The target is the chemoreceptor glutamine deamidase CheD from an unclassified Halobacteriovorax, possibly just one domain of it: MRRNEREYIHVRIGEIKFGKAGAILQATLGSCLGIAIIDKVKRTCGLAHCFLPQGEESSPEHQPGKYVVDAIPYLLDRLHLNERAETDFDIYLAGGGNMMAQLKQRNVDHIGKLNKAKALEVLKERNLPIRKIMDGEELASKIIIDCDSLEIKMIRINEKLEKKI

The starting design is a 77-residue minibinder: MSEEKKELAIKIAGAISIDSGGDPDEFSDKDVREYLSFVFKTDDPEEINEIYEIAISNFNEAKEELGPEELRRLFNR

Modelled complex:
């Protein structure tokens, strides 16, 4: 395929986007959680940019991935994976960084931790294994899925990352 | 207001800027308030409004200080 003719798809907050041959899916993640599913058989990819673990109401139509609890079923449904063998696809979590690591108030949970915990809970209830968790730790991250090679990588980005390179 | 809350509001403004990709229009007022309610574990609208005003003010100041080049750098590296 033509690697230099790529369709770049930026997955904005609360969005869920899909790609096939030629696409690159990407998102910038702070405390938000990236949830990626790669169908190794159909060679299609999905990426959700999740904002919060859950809300009182379901995620709105224009932000189907706003809540982690809604994003995972949406991804599985749209990729037609609910009746597929788990060996046909891989699930990745990315980001969920602790943007508040320097807080003096210890009784405030950071949203990244809560988003990751909710995703683990939902996937466990569905008996779906996670291929890899690419934790943002204390940094912002950029997640990139190459829908040709089916490779996923995370690049950590923050104000202080430049001094650690 | 306490210095600890102000410091936290500044950190939240930074986190929101990164999560939105530096586009403040990606976050509605409702989204920001819901985020604050979650982080501070509060449904008190007066407490949320106090934090919201600090967070939005600091988000706007950070946006002006970073400038368009640095904002692009955070998005499309």

The site combines the target's loop from Gly30 to Cys32, hydrophobic residues such as Phe51, Leu52, Met100 and Ile111, and the positively charged Arg12 and Lys66. The binder meets it mainly with its first two helices and their connecting loop. All structures and outcomes here are computed, not measured. Each variant is compared with the working design, the best so far.

## Positions 27 and 62

We begin with isoleucine in place of the binder's Phe27, a loop residue against the target's Ile13, and methionine in place of Ala62, which makes no steady contact from helix 3. Is this predicted to be deleterious to binding?

Result: No, it is advantageous, and both edits carry forward. Ile27 reaches the target's Phe51 as well as Ile13, while Met62 grazes its Leu161. A compact, branched side chain may fit better at 27, though neither edit is tested alone.

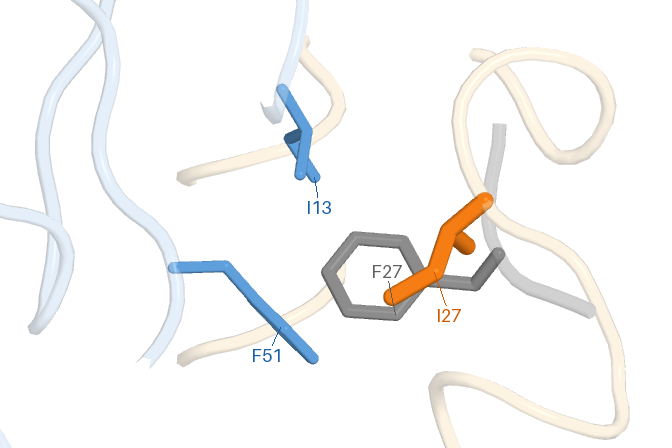
Isoleucine in place of Phe27 beside target Ile13 and Phe51, with the old side chain gray, the new orange and target residues blue. The close-ups each come from a single predicted structure, whose polar contacts are dashed; a bond that most other predictions lack is treated as absent in the text.

## Position 22

Take glutamine in place of the binder's Gly22, a loop residue with no steady target contact. Does this variant outperform the working design in predicted binding?

Result: No, it underperforms. Gln22 hydrogen-bonds to the target's Arg12, but the binder's Ile18 loses its backbone hydrogen bond to target Thr28. The loop may need glycine's backbone freedom.

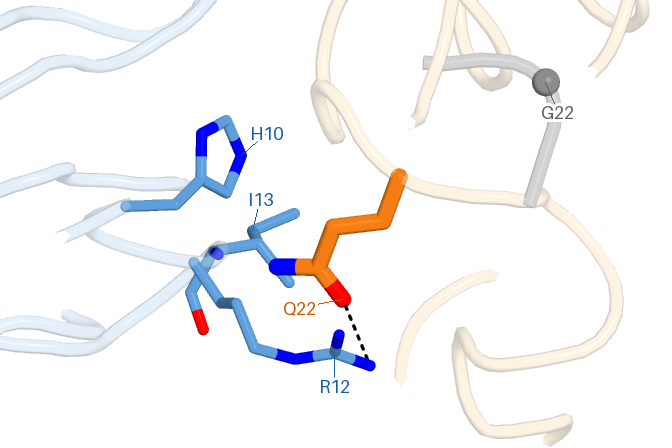
Glutamine in place of Gly22 near target His10, Arg12 and Ile13, with the old binder laid onto the new pose.

## Positions 19, 38 and 76

Consider tryptophan in place of Asp19, threonine in place of Phe38 and glutamate in place of Asn76. From helix 1, Asp19 hydrogen-bonds to the target's backbone from Gly30 to Cys32. Phe38, in helix 2, covers target Leu52, Pro53, Ile111 and Leu114, while Asn76 brushes target Lys142. Is predicted binding stronger or weaker?

Result: Far weaker, with no reliable placement of the binder. Tryptophan cannot reproduce a carboxylate's hydrogen bonds and threonine offers little hydrophobic surface, so either could be responsible.

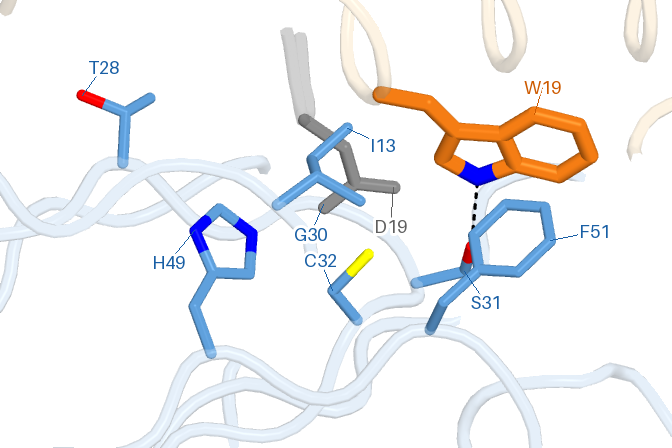
Tryptophan in place of Asp19, with target Gly30, Ser31 and Cys32.

## Positions 7 and 35

Suppose the binder carries threonine in place of Glu7 and asparagine in place of Tyr35. Glu7, in helix 1, rests against target Leu103. Tyr35, in helix 2, hydrogen-bonds to target Ser31 and contacts Phe51 and Ile111. Would predicted binding get stronger?

Result: No, it would weaken greatly, and the complex cannot be modelled with confidence. A small polar residue at 35 probably leaves the hydrophobic patch uncovered, although Thr7 may contribute.

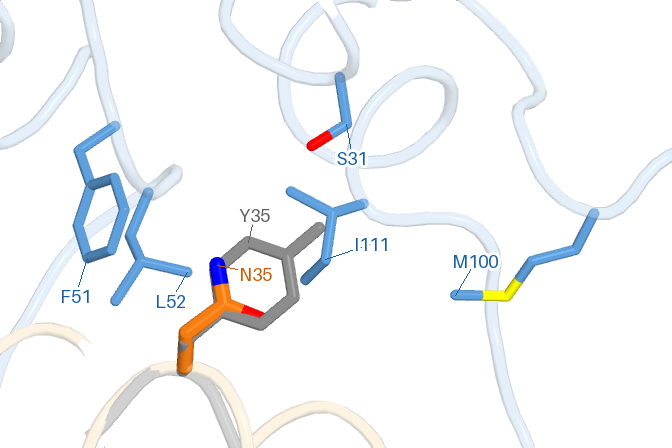
Asparagine in place of Tyr35, with target Ser31, Phe51 and Ile111.

## Positions 27, 34 and 76

Now try phenylalanine in place of Ile27, aspartate in place of Glu34 and lysine in place of Asn76. Ile27 touches target Ile13 and Phe51, and Asn76 skims target Lys142. From helix 2, Glu34 forms a salt bridge with target Lys66 and a hydrogen bond with Tyr67. Would these edits likely compromise the binder's hold?

Result: Yes, the predicted hold loosens. Asp34 keeps the salt bridge but seems too short to reach the target's Tyr67. Phe27 only grazes target Ile13, and Lys76 adds nothing new.

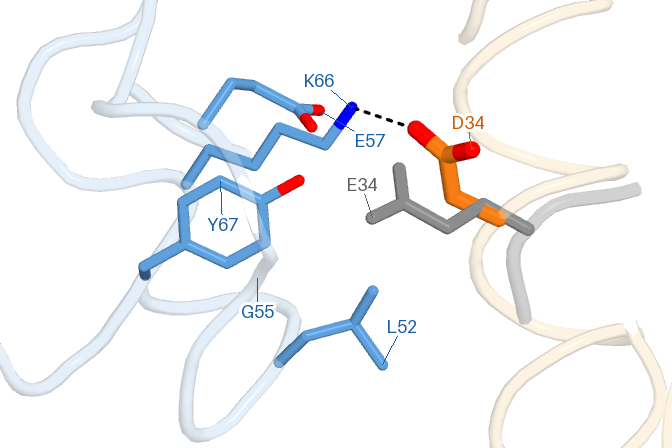
Aspartate in place of Glu34, with target Leu52, Lys66 and Tyr67.

## Positions 19 and 27

Next comes glutamate in place of Asp19, which grips the target's Gly30 loop, with tyrosine in place of Ile27, which contacts target Ile13 and Phe51. Is this deleterious to modelled binding?

Result: Yes, severely, and no dependable pose emerges. Glutamate keeps the charge, but its extra carbon may push the carboxylate out of position. Tyrosine's bulk could also be to blame.

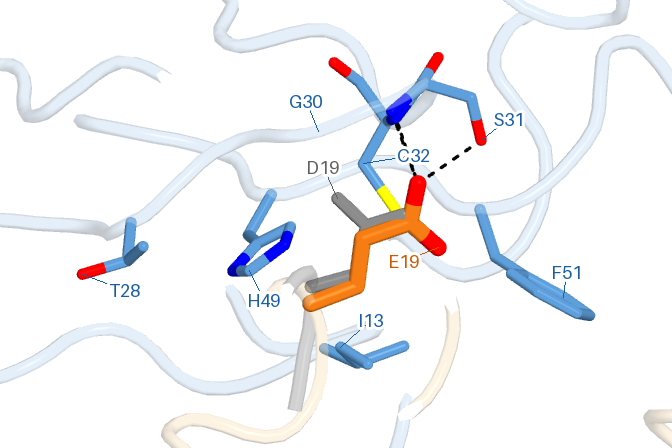
Glutamate in place of Asp19, with target Gly30, Ser31 and Cys32.

## Positions 4 and 27

Put arginine in place of Glu4, which meets target Gln105 from helix 1, and valine in place of Ile27, beside target Ile13 and Phe51. Is this variant predicted to outperform the working design?

Result: No, they perform alike, so the working design stays. Arg4 skims the target's Lys104 and Gln105, and Val27 just reaches its Phe51. Position 4 seems peripheral, and a smaller branched residue appears tolerable at 27.

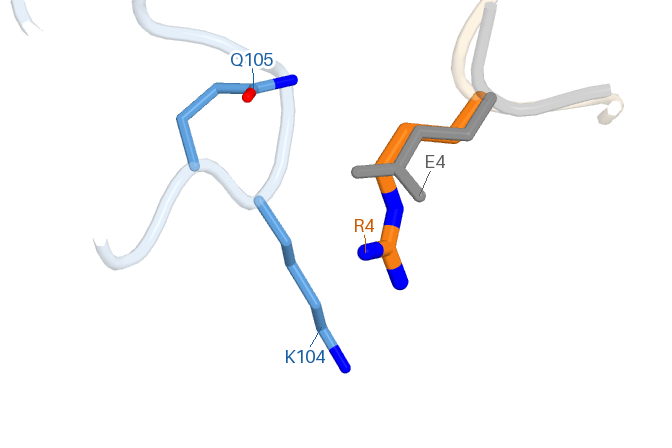
Arginine in place of Glu4, with target Lys104 and Gln105.

## Positions 26 and 38

Here we have arginine in place of Glu26, a loop residue salt-bridged to target Arg12, and leucine in place of Phe38, which covers the patch around target Leu52 and Ile111. Which word fits the predicted binding, stronger or weaker?

Result: Neither; it is about equal, and the edits are dropped. Arg26 sits near the like charge of target Arg12 but pairs with target Glu15, perhaps compensating. Leu38 retains hydrophobic contact with target Pro53 and Ile111.

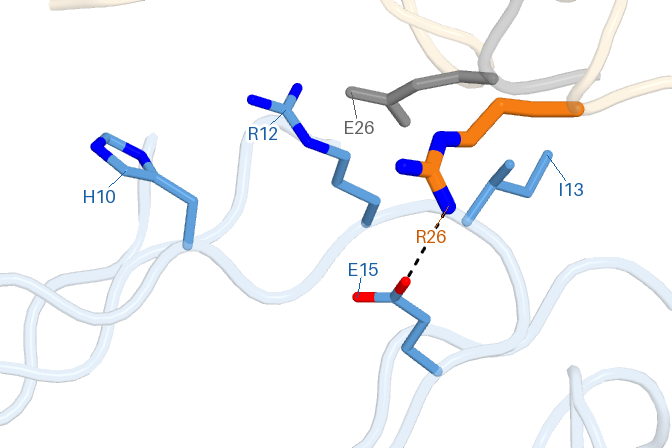
Arginine in place of Glu26, with target Arg12 and Glu15.

## Positions 12, 14 and 35

Imagine phenylalanine in place of Ile12, aspartate in place of Gly14 and leucine in place of Tyr35. In helix 1, Ile12 contacts target Met100 and Gly14 brushes target Ile165. Tyr35 spans target Ser31, Phe51 and Ile111. Would modelled binding strengthen?

Result: No, it stays about the same, and nothing carries forward. Phe12 grazes target Met100, and Asp14 makes no steady contact. Leu35 gives up the hydrogen bond but lies against target Leu52 and Ile111, suggesting that hydrophobic bulk matters more here than the hydroxyl.

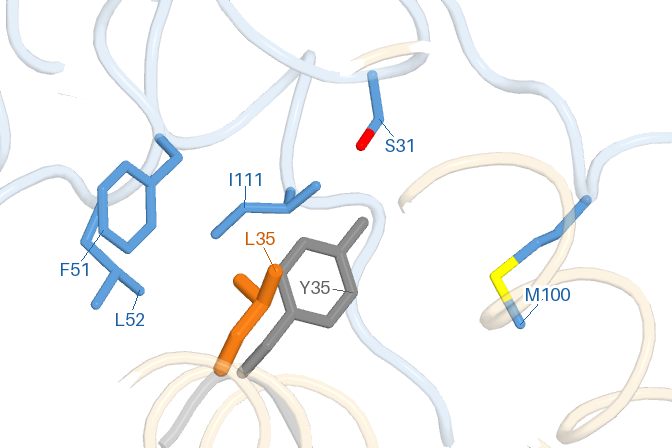
Leucine in place of Tyr35, with target Ser31, Leu52 and Ile111.

## Positions 34 and 65

Take lysine in place of Glu34 and asparagine in place of helix 3's Glu65. These glutamates form salt bridges with target Lys66 and Lys164, respectively. Is the binder's hold likely to suffer?

Result: Yes, it is predicted to weaken, and the pose shifts. Lys34 pairs with target Glu57 instead, while Asn65 has no steady partner. The new bridge apparently fails to replace those lost.

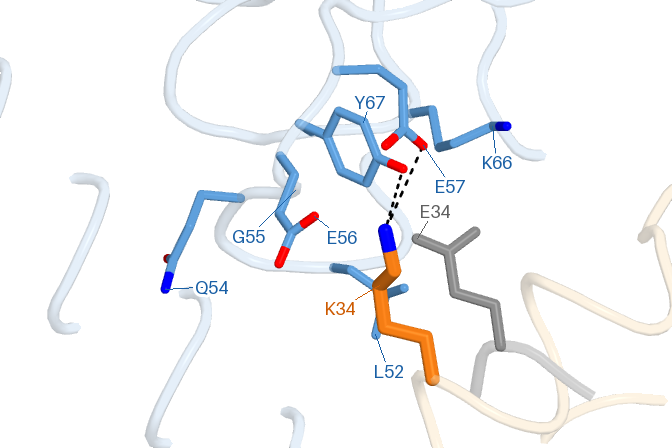
Lysine in place of Glu34, with target Glu57, Lys66 and Tyr67.

## Positions 8, 32 and 71

Consider isoleucine in place of Leu8, isoleucine in place of Val32 and tyrosine in place of Leu71. From helix 1, Leu8 contacts target Met100 and Leu103. The others, in helices 2 and 4, make no steady target contact. Are these edits predicted to harm binding?

Result: No, they help, and all join the working design. Ile8 keeps the same partners and the others gain none, so the contacts do not explain the improvement.

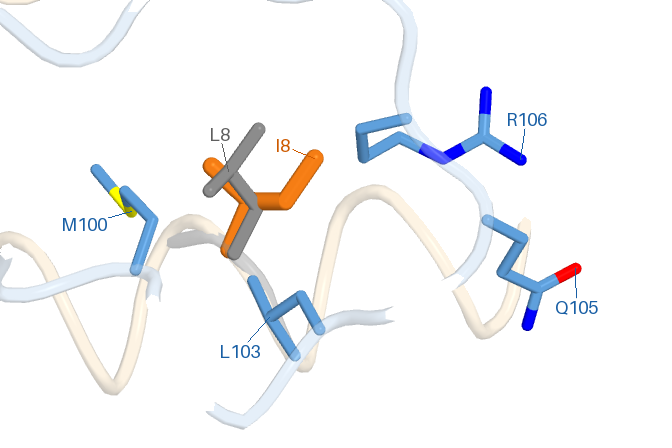
Isoleucine in place of Leu8, with target Met100 and Leu103.

## Positions 7 and 39

Try aspartate in place of Glu7, now grazing target Leu103, and isoleucine in place of Val39, which meets target Met100 and Ile111 from helix 2. Does this outperform the working design in predicted binding?

Result: No, it underperforms. Asp7 keeps its light contact, but Ile39 loses the target's Met100. There may be little room for a larger residue at 39.

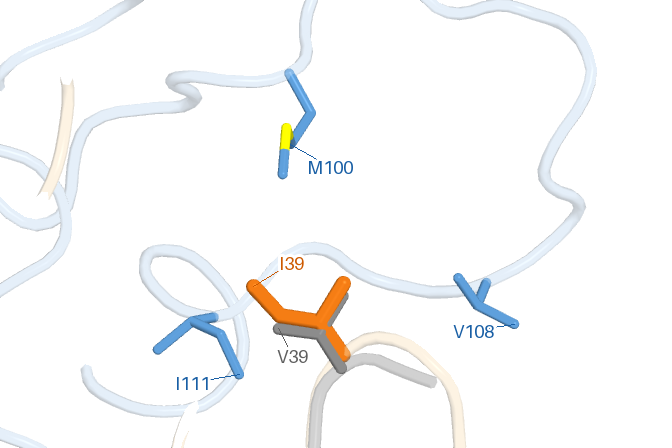
Isoleucine in place of Val39, with target Met100 and Ile111.

## Positions 38 and 39

Now put isoleucine in place of Phe38 and serine in place of Val39. Both old residues touch target Ile111; Phe38 also covers the target's Leu52, Pro53 and Leu114, and Val39 its Met100. Stronger or weaker predicted binding?

Result: Stronger, and both edits are kept. Ile38 retains target Leu52 and Ile111, while Ser39 hydrogen-bonds to the backbone of target Asp109 through its side chain and its own backbone. Smaller residues may let this helix end settle closer, though the credit cannot be divided.

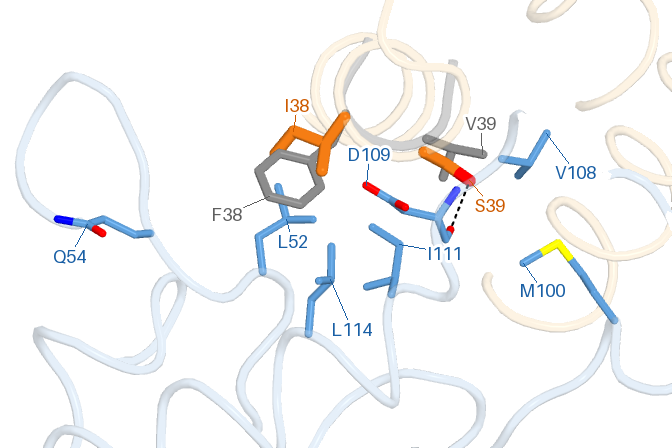
Isoleucine in place of Phe38 and serine in place of Val39, with target Leu52, Asp109 and Ile111.

## Position 22 again

Suppose the updated binder carries glutamine in place of Gly22, which still has no steady contact. Would predicted binding get stronger?

Result: No, it would weaken. Gln22 leans against target Arg12, but the binder's Asp19 and Ile27 both lose target Ile13, consistent with a disturbed loop.

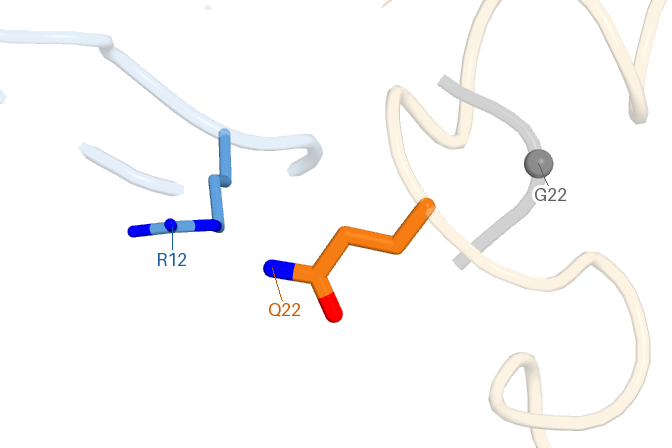
Glutamine in place of Gly22, with target Arg12.

## Position 31

Take glutamate in place of Asp31, which forms a salt bridge from helix 2 to target Lys66. Would this likely compromise the hold?

Result: Yes, the modelled hold weakens. Glu31 touches the target's Phe51 and Lys66 and hydrogen-bonds to its Gln63, but the salt bridge disappears. The longer side chain probably overshoots the lysine's charge.

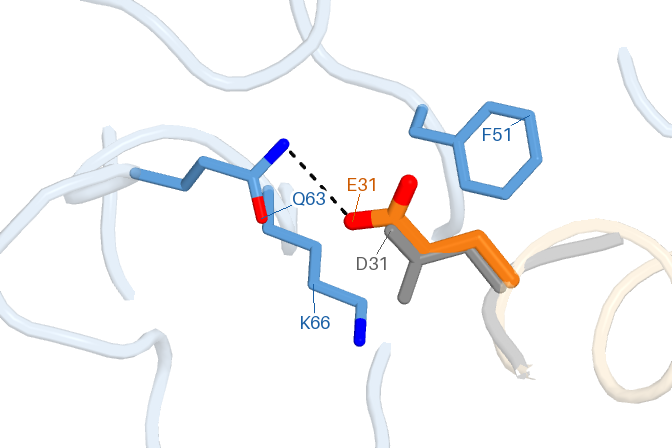
Glutamate in place of Asp31, with target Phe51, Gln63 and Lys66.

## Positions 5 and 22

Combine leucine in place of helix 1's Lys5 with glutamine in place of Gly22. Neither old residue contacts the target steadily. Is this deleterious to predicted binding?

Result: Yes, greatly. Neither new residue finds a partner, and the binder's Glu26 loses its packing against target Arg12. Loop strain may contribute again, but the contacts do not explain the size of the drop.

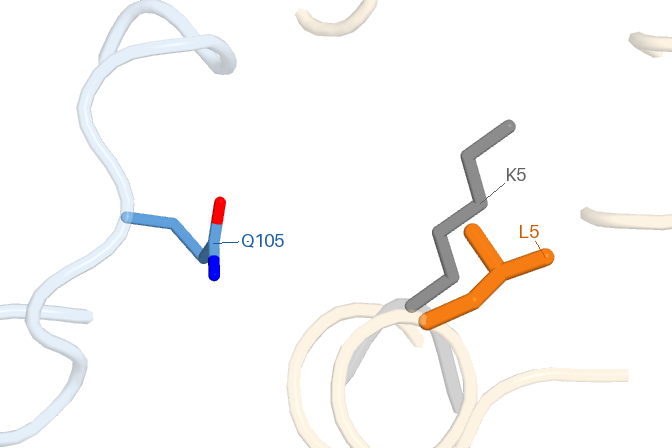
Leucine in place of Lys5, with target Gln105.

## Position 18

Consider phenylalanine in place of Ile18. This helix 1 residue touches the target's Leu29, Gly30, Ala140 and Ile165, and its backbone hydrogen-bonds to target Thr28. Is the variant predicted to outperform the working design?

Result: Yes, it does, and the edit is kept. Phe18 gives up that hydrogen bond but settles among target Met99, Ala140, Ile157 and Glu159. The broad ring probably fills this largely hydrophobic pocket better.

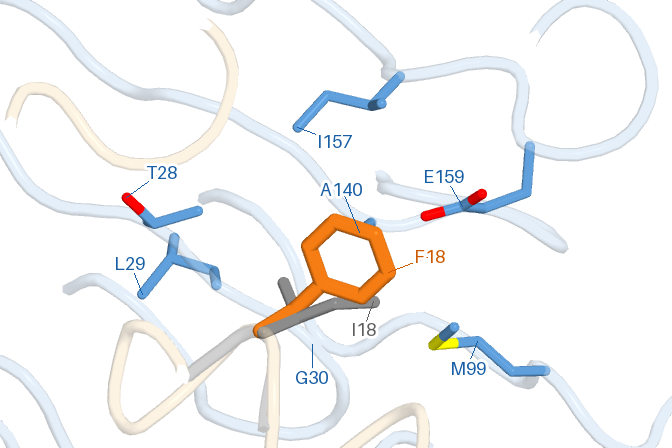
Phenylalanine in place of Ile18, with target Met99, Ala140, Ile157 and Glu159.

## What this target wants

The Phe18 variant is the best overall, with far better predicted binding than the start: MSEEKKEIAIKIAGAISFDSGGDPDEISDKDIREYLSISFKTDDPEEINEIYEIAISNFNEMKEELGPEEYRRLFNR

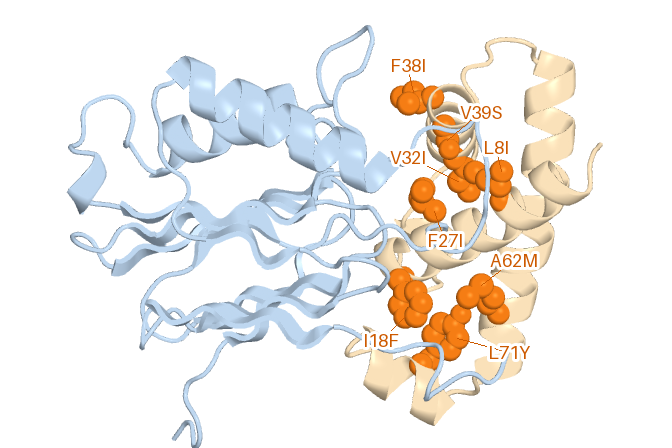
The final complex, with the target pale blue, the binder pale orange and side chains that differ from the start as orange spheres.

The predictions favor aspartate at binder position 19, bonded to the backbone of the target's Gly30 loop, although it is never changed alone. They also favor aspartate at 31 and glutamate at 34, each apparently the length needed to pair with target Lys66.

Around these polar contacts they favor hydrophobic residues: phenylalanine at 18, isoleucine at 8, a branched residue at 27, and tyrosine or leucine at 35 against target Ile111. Isoleucine at 38 does well together with serine at 39, which bonds to the backbone of target Asp109.

The clearest edits to avoid are glutamine at 22, where glycine does better, and glutamate at 31. Variants that replace Asp19 or Glu34, enlarge 39, or put small polar residues at 35 or 38 also fare poorly in the predictions, though other edits accompany each of them.